The starting design is an 80-residue helical minibinder that rests mainly through its first and fourth helices on a DUF4174 domain-containing protein from Pelagicoccus enzymogenes. All structures and binding outcomes here are computer predictions, not measurements.

Target sequence: MRTSNNCENLVGRRARSRLMRLGVSLFGLLFYWQSSGGDAPIASLESLQWKNRVVAYVVSSESEAAAMRTAVERWSVELADRDMLLVNLGEVEVLTEFSRSIGREERERWRQIWDLDLSSEQFVLVGKDGGAKAFQRGKLDLPALFDRIDAMPMRAAELRARRREARPE

Starting design: QISEEDLADFFATMEELYQEFEDKGLVESIEEAFQLVKERYEAGELDPSLFDDDELDVLDAVGGSPEAFAALMQANSQNF

Structure prediction before any mutation:
Amino acid sequence: MRTSNNCENLVGRRARSRLMRLGVSLFGLLFYWQSSGGDAPIASLESLQWKNRVVAYVVSSESEAAAMRTAVERWSVELADRDMLLVNLGEVEVLTEFSRSIGREERERWRQIWDLDLSSEQFVLVGKDGGAKAFQRGKLDLPALFDRIDAMPMRAAELRARRREARPE
Amino acid sequence: QISEEDLADFFATMEELYQEFEDKGLVESIEEAFQLVKERYEAGELDPSLFDDDELDVLDAVGGSPEAFAALMQANSQNF
């Protein structure tokens, strides 16, 4: 019980416990995600820090979910190139190859932190450091998020590193 | 003088090292990865090819504590 979780305390310790619990409670859905590679459970958004950028989202209807799915499919190369994943903070799923799932308690926690409601389309760009960098309401505009990422010094540094690895020594 | 570019390059290298160290079970956060790099560097045990000269200047300039690293991230949150 000592692991009451209001502690954003020691990085890494808590994530392992929650991931194992989530795996058990999904009725084997974990075993049937092979076709997309997406929607794998994670303990929290913190577990993605310094690995991925995130679009955390709430969509309010199946028609909005379909619209988002179409946009994600259109921009899949650009999403992959920027290490981006999608994480649902709402109740309507958008299942894509970039989707990762978190438990209900974590969804509620992040909605409270960012003051998001379930009745509207809301999107948060989360940077490599785990901080919110942009908010969009109403419609997901992925090209605008790509422009925001491409203006970050970290993005430029990642591209420089790729060029250095490609050069002959 | 640490430029924004040198700092960003340093963090890109730290991101790669963090993933490697985590895969080997050595660390659970980027702060722990930084601490491990700094300890090896100060002991003369860090592979010098992991960082270029400008990145080594960043490594020299940042204090070895997790708090110093976290403060650096916080102060430069717009970069990430």
């Amino acid at each position: 019980m000592r692991t009451s979780n209001n502690c954003e305390n020691l990085v890494g310790r808590r994530a392992r416990s929650r991931l194992m619990r989530l795996g058990v409670s999904l009725f084997g859905l974990l075993f049937y995600w092979q076709s997309s590679g997406g929607d794998a459970p994670i303990a929290s958004l913190e577990s993605l820090q310094w690995k991925n950028r995130v679009v955390a989202y709430v969509v309010s209807s199946e028609s909005e979910a379909a619209a988002m799915r179409t946009a994600v499919e259109r921009w899949s190369v650009e999403l992959a190139d920027r290490d981006m994943l999608l994480v649902n903070l709402g109740e309507v799923e958008v299942l894509t190859e970039f989707s990762r799932s978190i438990g209900r308690e974590e969804r509620e926690r992040w909605r409270q932190i960012w003051d998001l409601d379930l009745s509207s389309e809301q999107f948060v760009l989360v940077g490599k450091d785990g901080g919110a960098k942009a908010f969009q309401r109403g419609k997901l505009d992925l090209p605008a998020l790509f422009d925001r990422i491409d203006a970050m010094p970290m993005r430029a540094a990642e591209l420089r590193a790729r060029r250095r690895e490609a050069r002959p020594e | 003088q640490i430029s924004e570019e040198d700092l960003a390059d340093f963090f890109a290298t730290m991101e790669e090292l963090y993933q490697e160290f985590e895969d080997k079970g050595l660390v659970e956060s980027i702060e722990e990865a930084f601490q491990l790099v700094k300890e090896r560097y100060e002991a003369g045990e860090l592979d010098p090819s992991l960082f270029d000269d400008d990145e080594l200047d960043v490594l020299d300039a940042v204090g070895g504590s997790p708090e110093a690293f976290a403060a650096l991230m916080q102060a430069n949150s717009q970069n990430f």

The binder's Phe11, Glu15, Tyr18, Ile30, Met73 and Phe80 gather around target Trp50, while its Glu4, Ala8, Ala12 and Asn79 cover a helical patch formed by target Pro153, Met154 and Ala157. Acidic side chains on helix 1 pair with target Lys51, Lys128 and Arg160. Each variant is built on the best design so far, called the parent sequence.

## Variant 1: positions 12 and 23

Tyrosine in place of Ala12, with alanine in place of Asp23, is computed to be favorable. Both lie on helix 1. The tyrosine keeps alanine's contacts with target Met154 and Ala157, reaches Glu158 and Ala161, and hydrogen bonds to Arg18 as the binder shifts. Position 23 has no lasting contact either way, so wider coverage by the ring is the likelier explanation, though the mutations are not separated here. Both are carried forward.

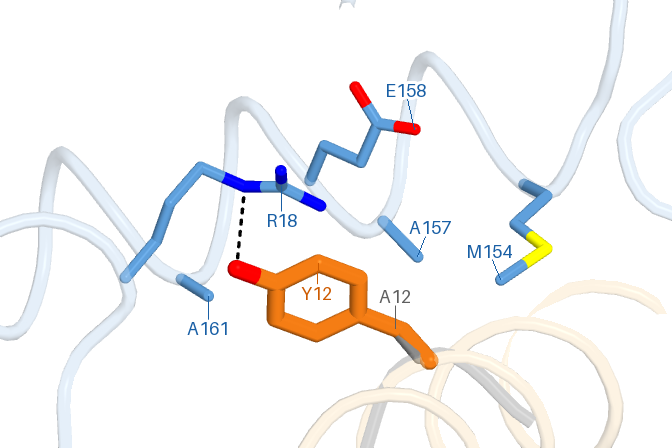
Tyrosine (new, orange) in place of Ala12 (old, gray), with target Arg18, Met154, Ala157, Glu158 and Ala161 in blue. Throughout, dashed lines are the polar contacts of just the one model drawn; the description keeps to bonds found in a majority of the models.

## Variant 2: position 21

Histidine in place of Phe21 leaves the prediction about the same. The binder moves, but neither ring at this helix 1 position steadily engages the target. Phe21 stays.

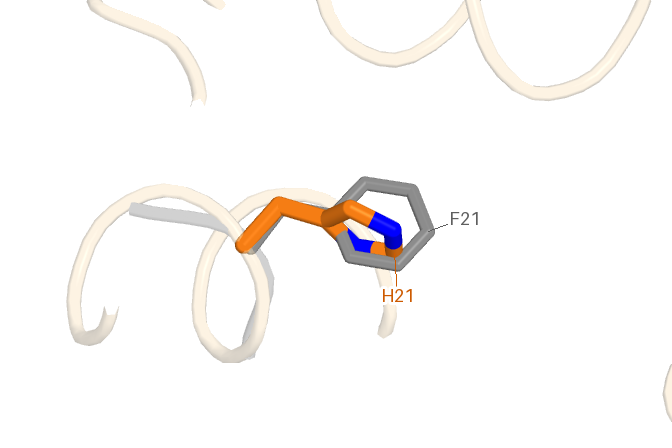
Histidine in place of Phe21, with no target residue near enough to show.

## Variant 3: positions 18 and 78

With phenylalanine in place of Tyr18 and glutamate in place of Gln78, the modelled interface holds level. The helix 1 ring still lies against target Trp50 and Lys51, suggesting that its hydroxyl is dispensable. On helix 4, a hydrogen bond to target Arg148 gives way to glancing contacts. Neither mutation is kept.

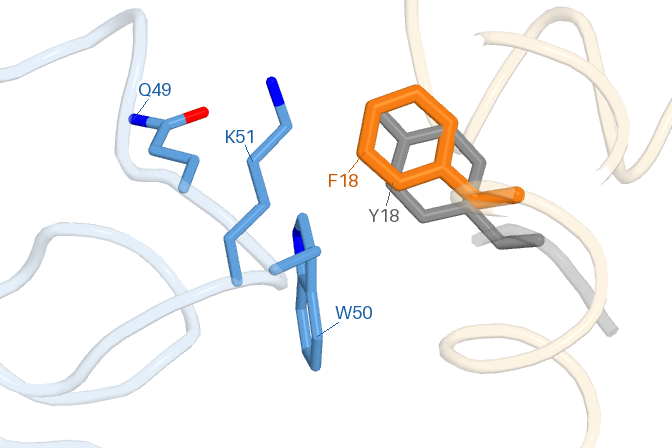
Phenylalanine in place of Tyr18, beside target Gln49, Trp50 and Lys51.

## Variant 4: position 20

Asparagine in place of Glu20 is computed to be neutral. The helix 1 glutamate only grazes target Arg16 in this parent sequence, which may be why losing the charge and the contact costs so little. Glu20 remains.

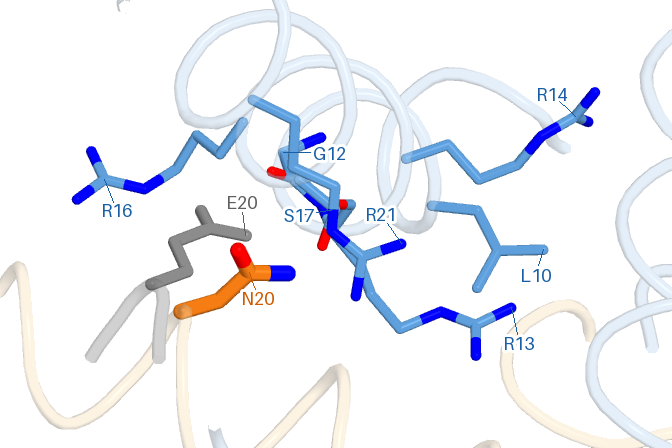
Asparagine in place of Glu20, near target residues including Arg13, Arg16 and Ser17.

## Variant 5: positions 19 and 40

Glutamate in place of Gln19, together with methionine in place of Arg40, is disfavored by the calculation. In the parent sequence, Gln19 on helix 1 hydrogen bonds to the backbone of target Trp50 and leans on Lys51; glutamate does neither. The binder adopts a different pose, bringing the previously unengaged position 40 on helix 2 against target Trp50, Asp129, Pro153 and Met154. Losing the amide may loosen the original arrangement, or the new hydrophobic side chain may encourage a competing one. Both mutations are dropped.

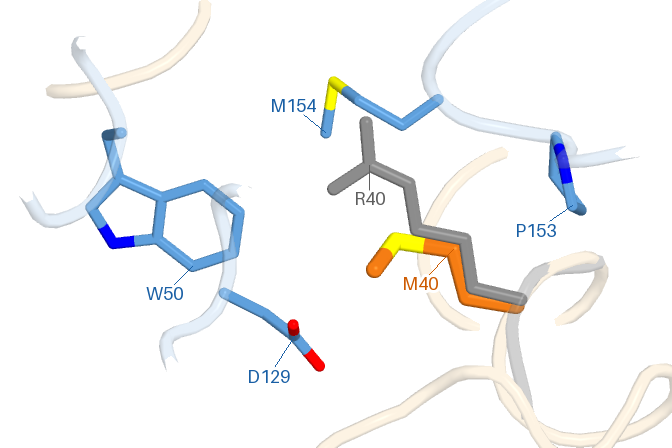
Methionine in place of Arg40, with target Trp50, Asp129, Pro153 and Met154.

## Variant 6: positions 11 and 36

With tyrosine in place of Phe11 and asparagine in place of Leu36, the modelled interface deteriorates sharply. The variant cannot be placed reliably on the target. In the parent sequence, Phe11 on helix 1 now only brushes target Met154, and Leu36 on helix 2 has no stable contact, so lost contacts do not explain the result. Both mutations add polarity, which might disturb the binder's own hydrophobic core. Neither is retained.

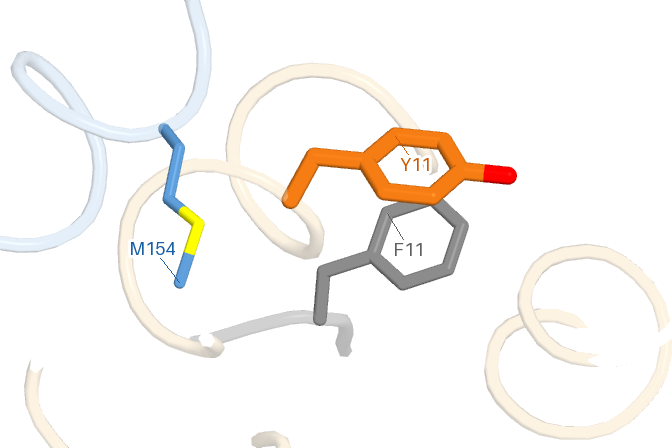
Tyrosine in place of Phe11, overlaid on the earlier pose beside target Met154.

## Variant 7: position 79

Phenylalanine in place of Asn79 comes out ahead in the prediction. At this helix 4 position, both residues sit against target Pro153 and make a backbone-to-backbone hydrogen bond with Met154. Because the partners are unchanged, the gain probably reflects a better chemical match: an aromatic face suits proline's nonpolar ring better than a polar amide does. Phe79 joins the parent sequence.

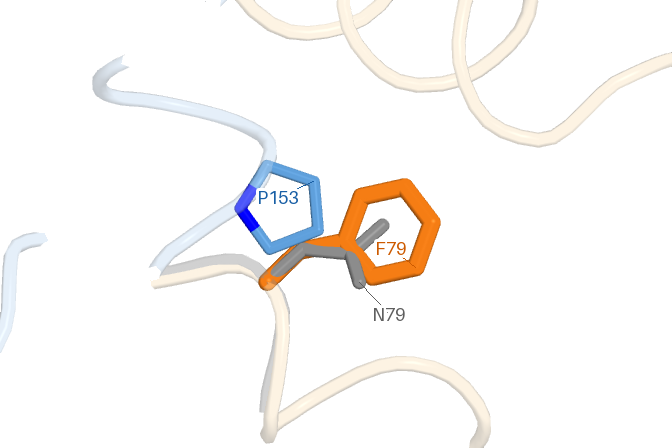
Phenylalanine in place of Asn79, next to target Pro153.

## Variant 8: positions 24 and 78

Alanine in place of Lys24 and aspartate in place of Gln78 make little difference to the calculation. Position 24 on helix 1 stays out of steady contact, and position 78 skims target Met152 and Pro153 with either side chain. The parent sequence stands.

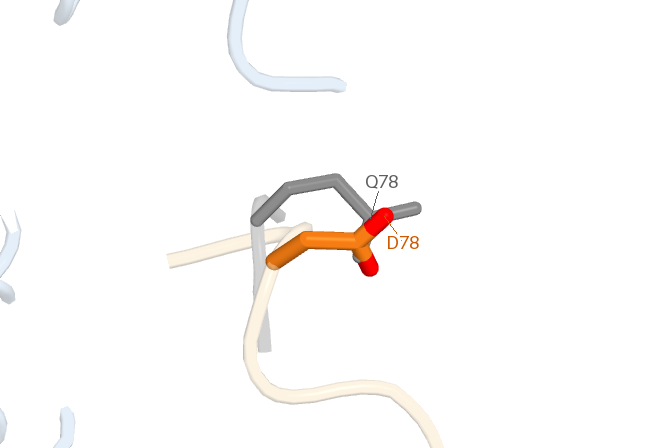
Aspartate in place of Gln78, with no target residue close enough to draw.

## Variant 9: positions 23 and 79

Aspartate in place of Ala23 and asparagine in place of Phe79, both returns to the starting residues, are together computed to be unfavorable. Position 23 remains unengaged, and position 79 keeps its partners. As the binder shifts, its Tyr12 loses target Ala157 and its Gln19 gains a hydrogen bond to target Arg21. The result fits the preference for a ring against target Pro153 seen in variant 7, although position 23 could contribute. Ala23 and Phe79 are retained.

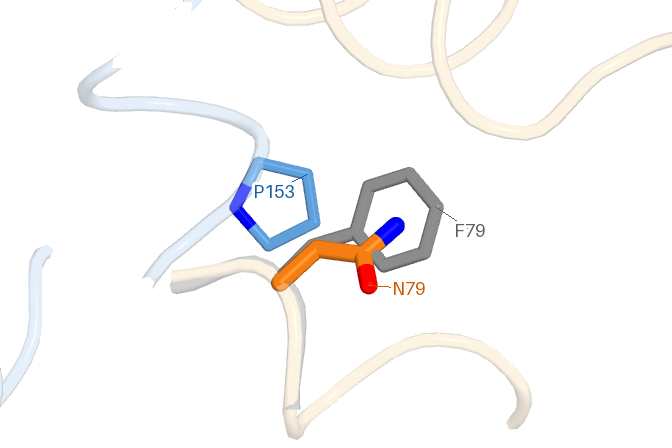
Asparagine in place of Phe79, next to target Pro153.

## Variant 10: positions 73 and 78

Leucine in place of Met73, paired with aspartate in place of Gln78, comes out even in the prediction. On helix 4, leucine takes over methionine's contact with target Trp50, while position 78 remains peripheral. The pose adjusts, and binder Tyr18 loses its contact with target Lys51. Neither mutation is adopted.

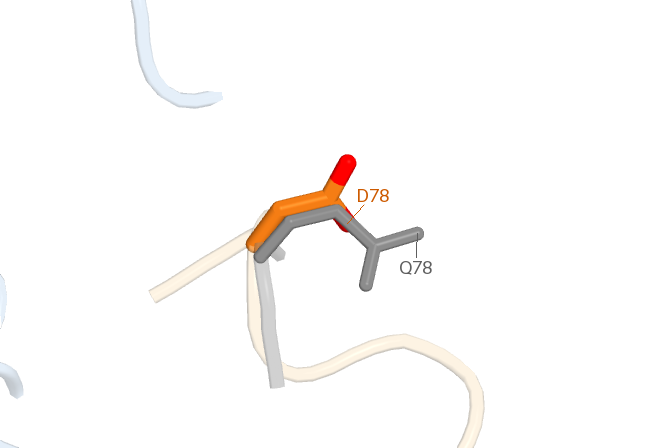
Aspartate in place of Gln78, with no target residue within drawing range.

## Variant 11: position 15

Methionine in place of Glu15 is neither favored nor disfavored. Both side chains reach from helix 1 to target Trp50, Lys128 and Met154. Methionine gives up the salt bridge to target Lys128 but also removes a negative charge near target Glu158, so the effects may cancel. Nearby, binder Phe11 settles onto target Met154, while binder Tyr12 loses target Ala157. Glu15 stays.

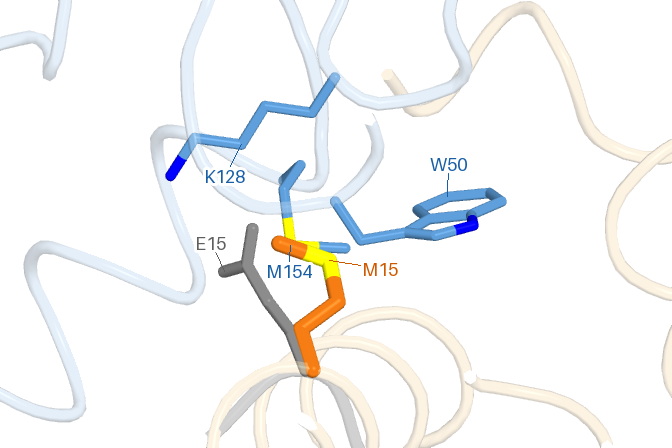
Methionine in place of Glu15, among target Trp50, Lys128 and Met154.

## Variant 12: positions 19 and 73

With isoleucine in place of Gln19 and leucine in place of Met73, predicted binding is essentially unchanged. Leucine still meets target Trp50, but isoleucine loses the hydrogen bond to that residue's backbone and only grazes it and Lys51. Binder Tyr18 also slips off target Lys51. The hydrogen bond thus seems dispensable, and its loss alone is unlikely to explain variant 5. Neither mutation is carried forward.

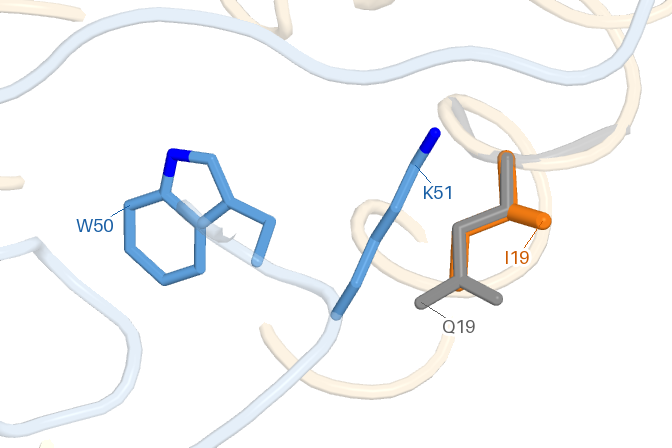
Isoleucine in place of Gln19, near target Trp50 and Lys51.

## Variant 13: position 73

On its own, leucine in place of Met73 is computed to be neutral. Either hydrophobic side chain rests against target Trp50, suggesting that leucine hides no sizeable gain or loss in the earlier pairs. Met73 remains.

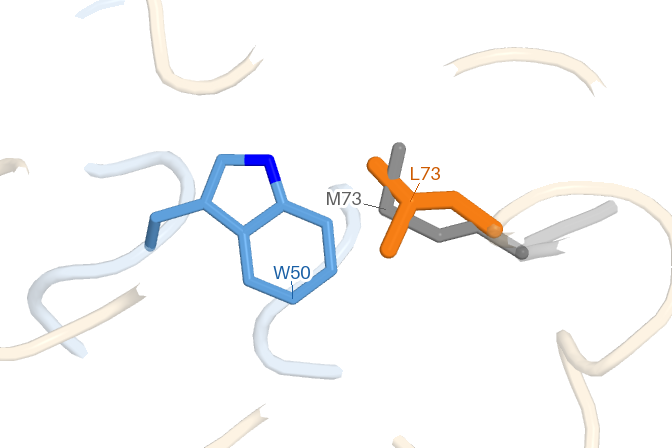
Leucine in place of Met73, beside target Trp50.

## Variant 14: position 11

Leucine in place of Phe11 ties with the parent sequence in the prediction. It makes fuller contact with target Met154, without evident benefit. This position apparently does not need a ring when the replacement is hydrophobic. Phe11 is kept.

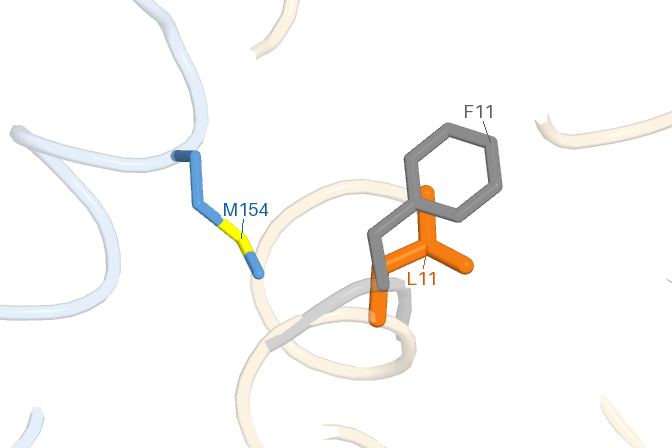
Leucine in place of Phe11, beside target Met154.

## Variant 15: position 40

With glutamate in place of Arg40, the modelled interface neither improves nor deteriorates appreciably. Arginine has no steady target partner, and glutamate merely brushes target Leu10. This tolerance suggests that losing the positive charge is not enough to explain variant 5. Arg40 stays.

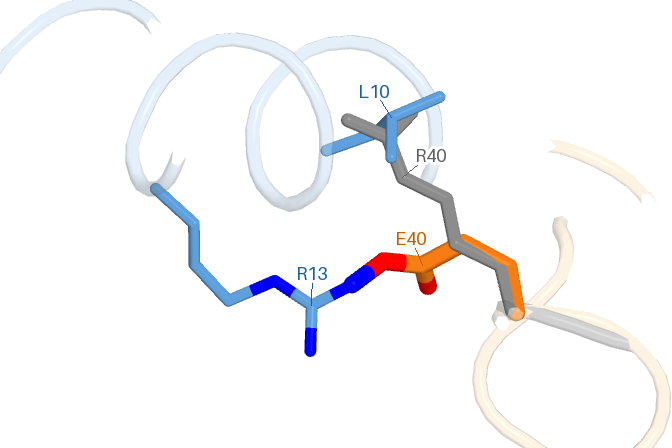
Glutamate in place of Arg40, with target Leu10 and Arg13.

## The resulting design

The best design overall is variant 7, carrying Tyr12, Ala23 and Phe79. It comes out far ahead of the starting design in the prediction, with a confidently modelled interface.

Final sequence: QISEEDLADFFYTMEELYQEFEAKGLVESIEEAFQLVKERYEAGELDPSLFDDDELDVLDAVGGSPEAFAALMQANSQFF

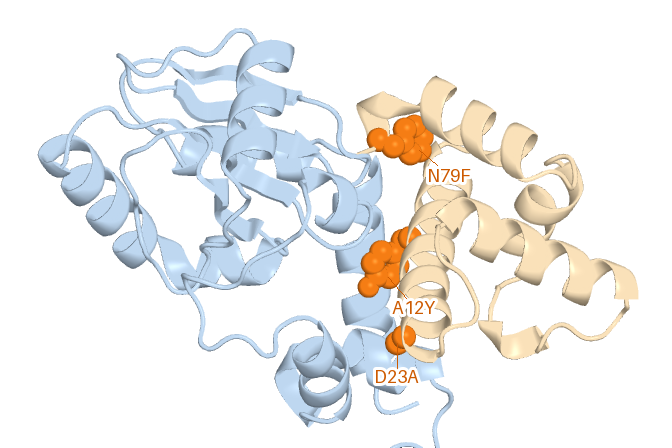
The whole final complex, with the target in pale blue, the binder in pale orange and the side chains of Tyr12, Ala23 and Phe79 as orange spheres.

The predictions favor aromatic coverage of the target's helical patch from Pro153 to Ala161. The clearest case is binder Phe79 against target Pro153. Binder Tyr12 spans target Met154, Ala157, Glu158 and Ala161, though its predicted benefit is shown only alongside Ala23.

Around target Trp50, the favored design keeps a largely hydrophobic cluster: a ring at binder position 18, methionine or leucine at 73, and the untested Ile30 and Phe80. The backbone of binder residues 77, 79 and 80 hydrogen bonds to target Lys133, Met154 and Lys128, respectively. Acidic binder residues at 5, 9, 15, 20 and 22 complement the target's arginines and lysines, although 15 and 20 each accept an uncharged replacement in the variants tried.

Mutations at peripheral binder positions such as 21, 24 and 78 bring no computed gain. The combinations the predictions argue against are glutamate at 19 with methionine at 40, which repositions the binder, and above all tyrosine at 11 with asparagine at 36, where nonpolar side chains appear the safer choice.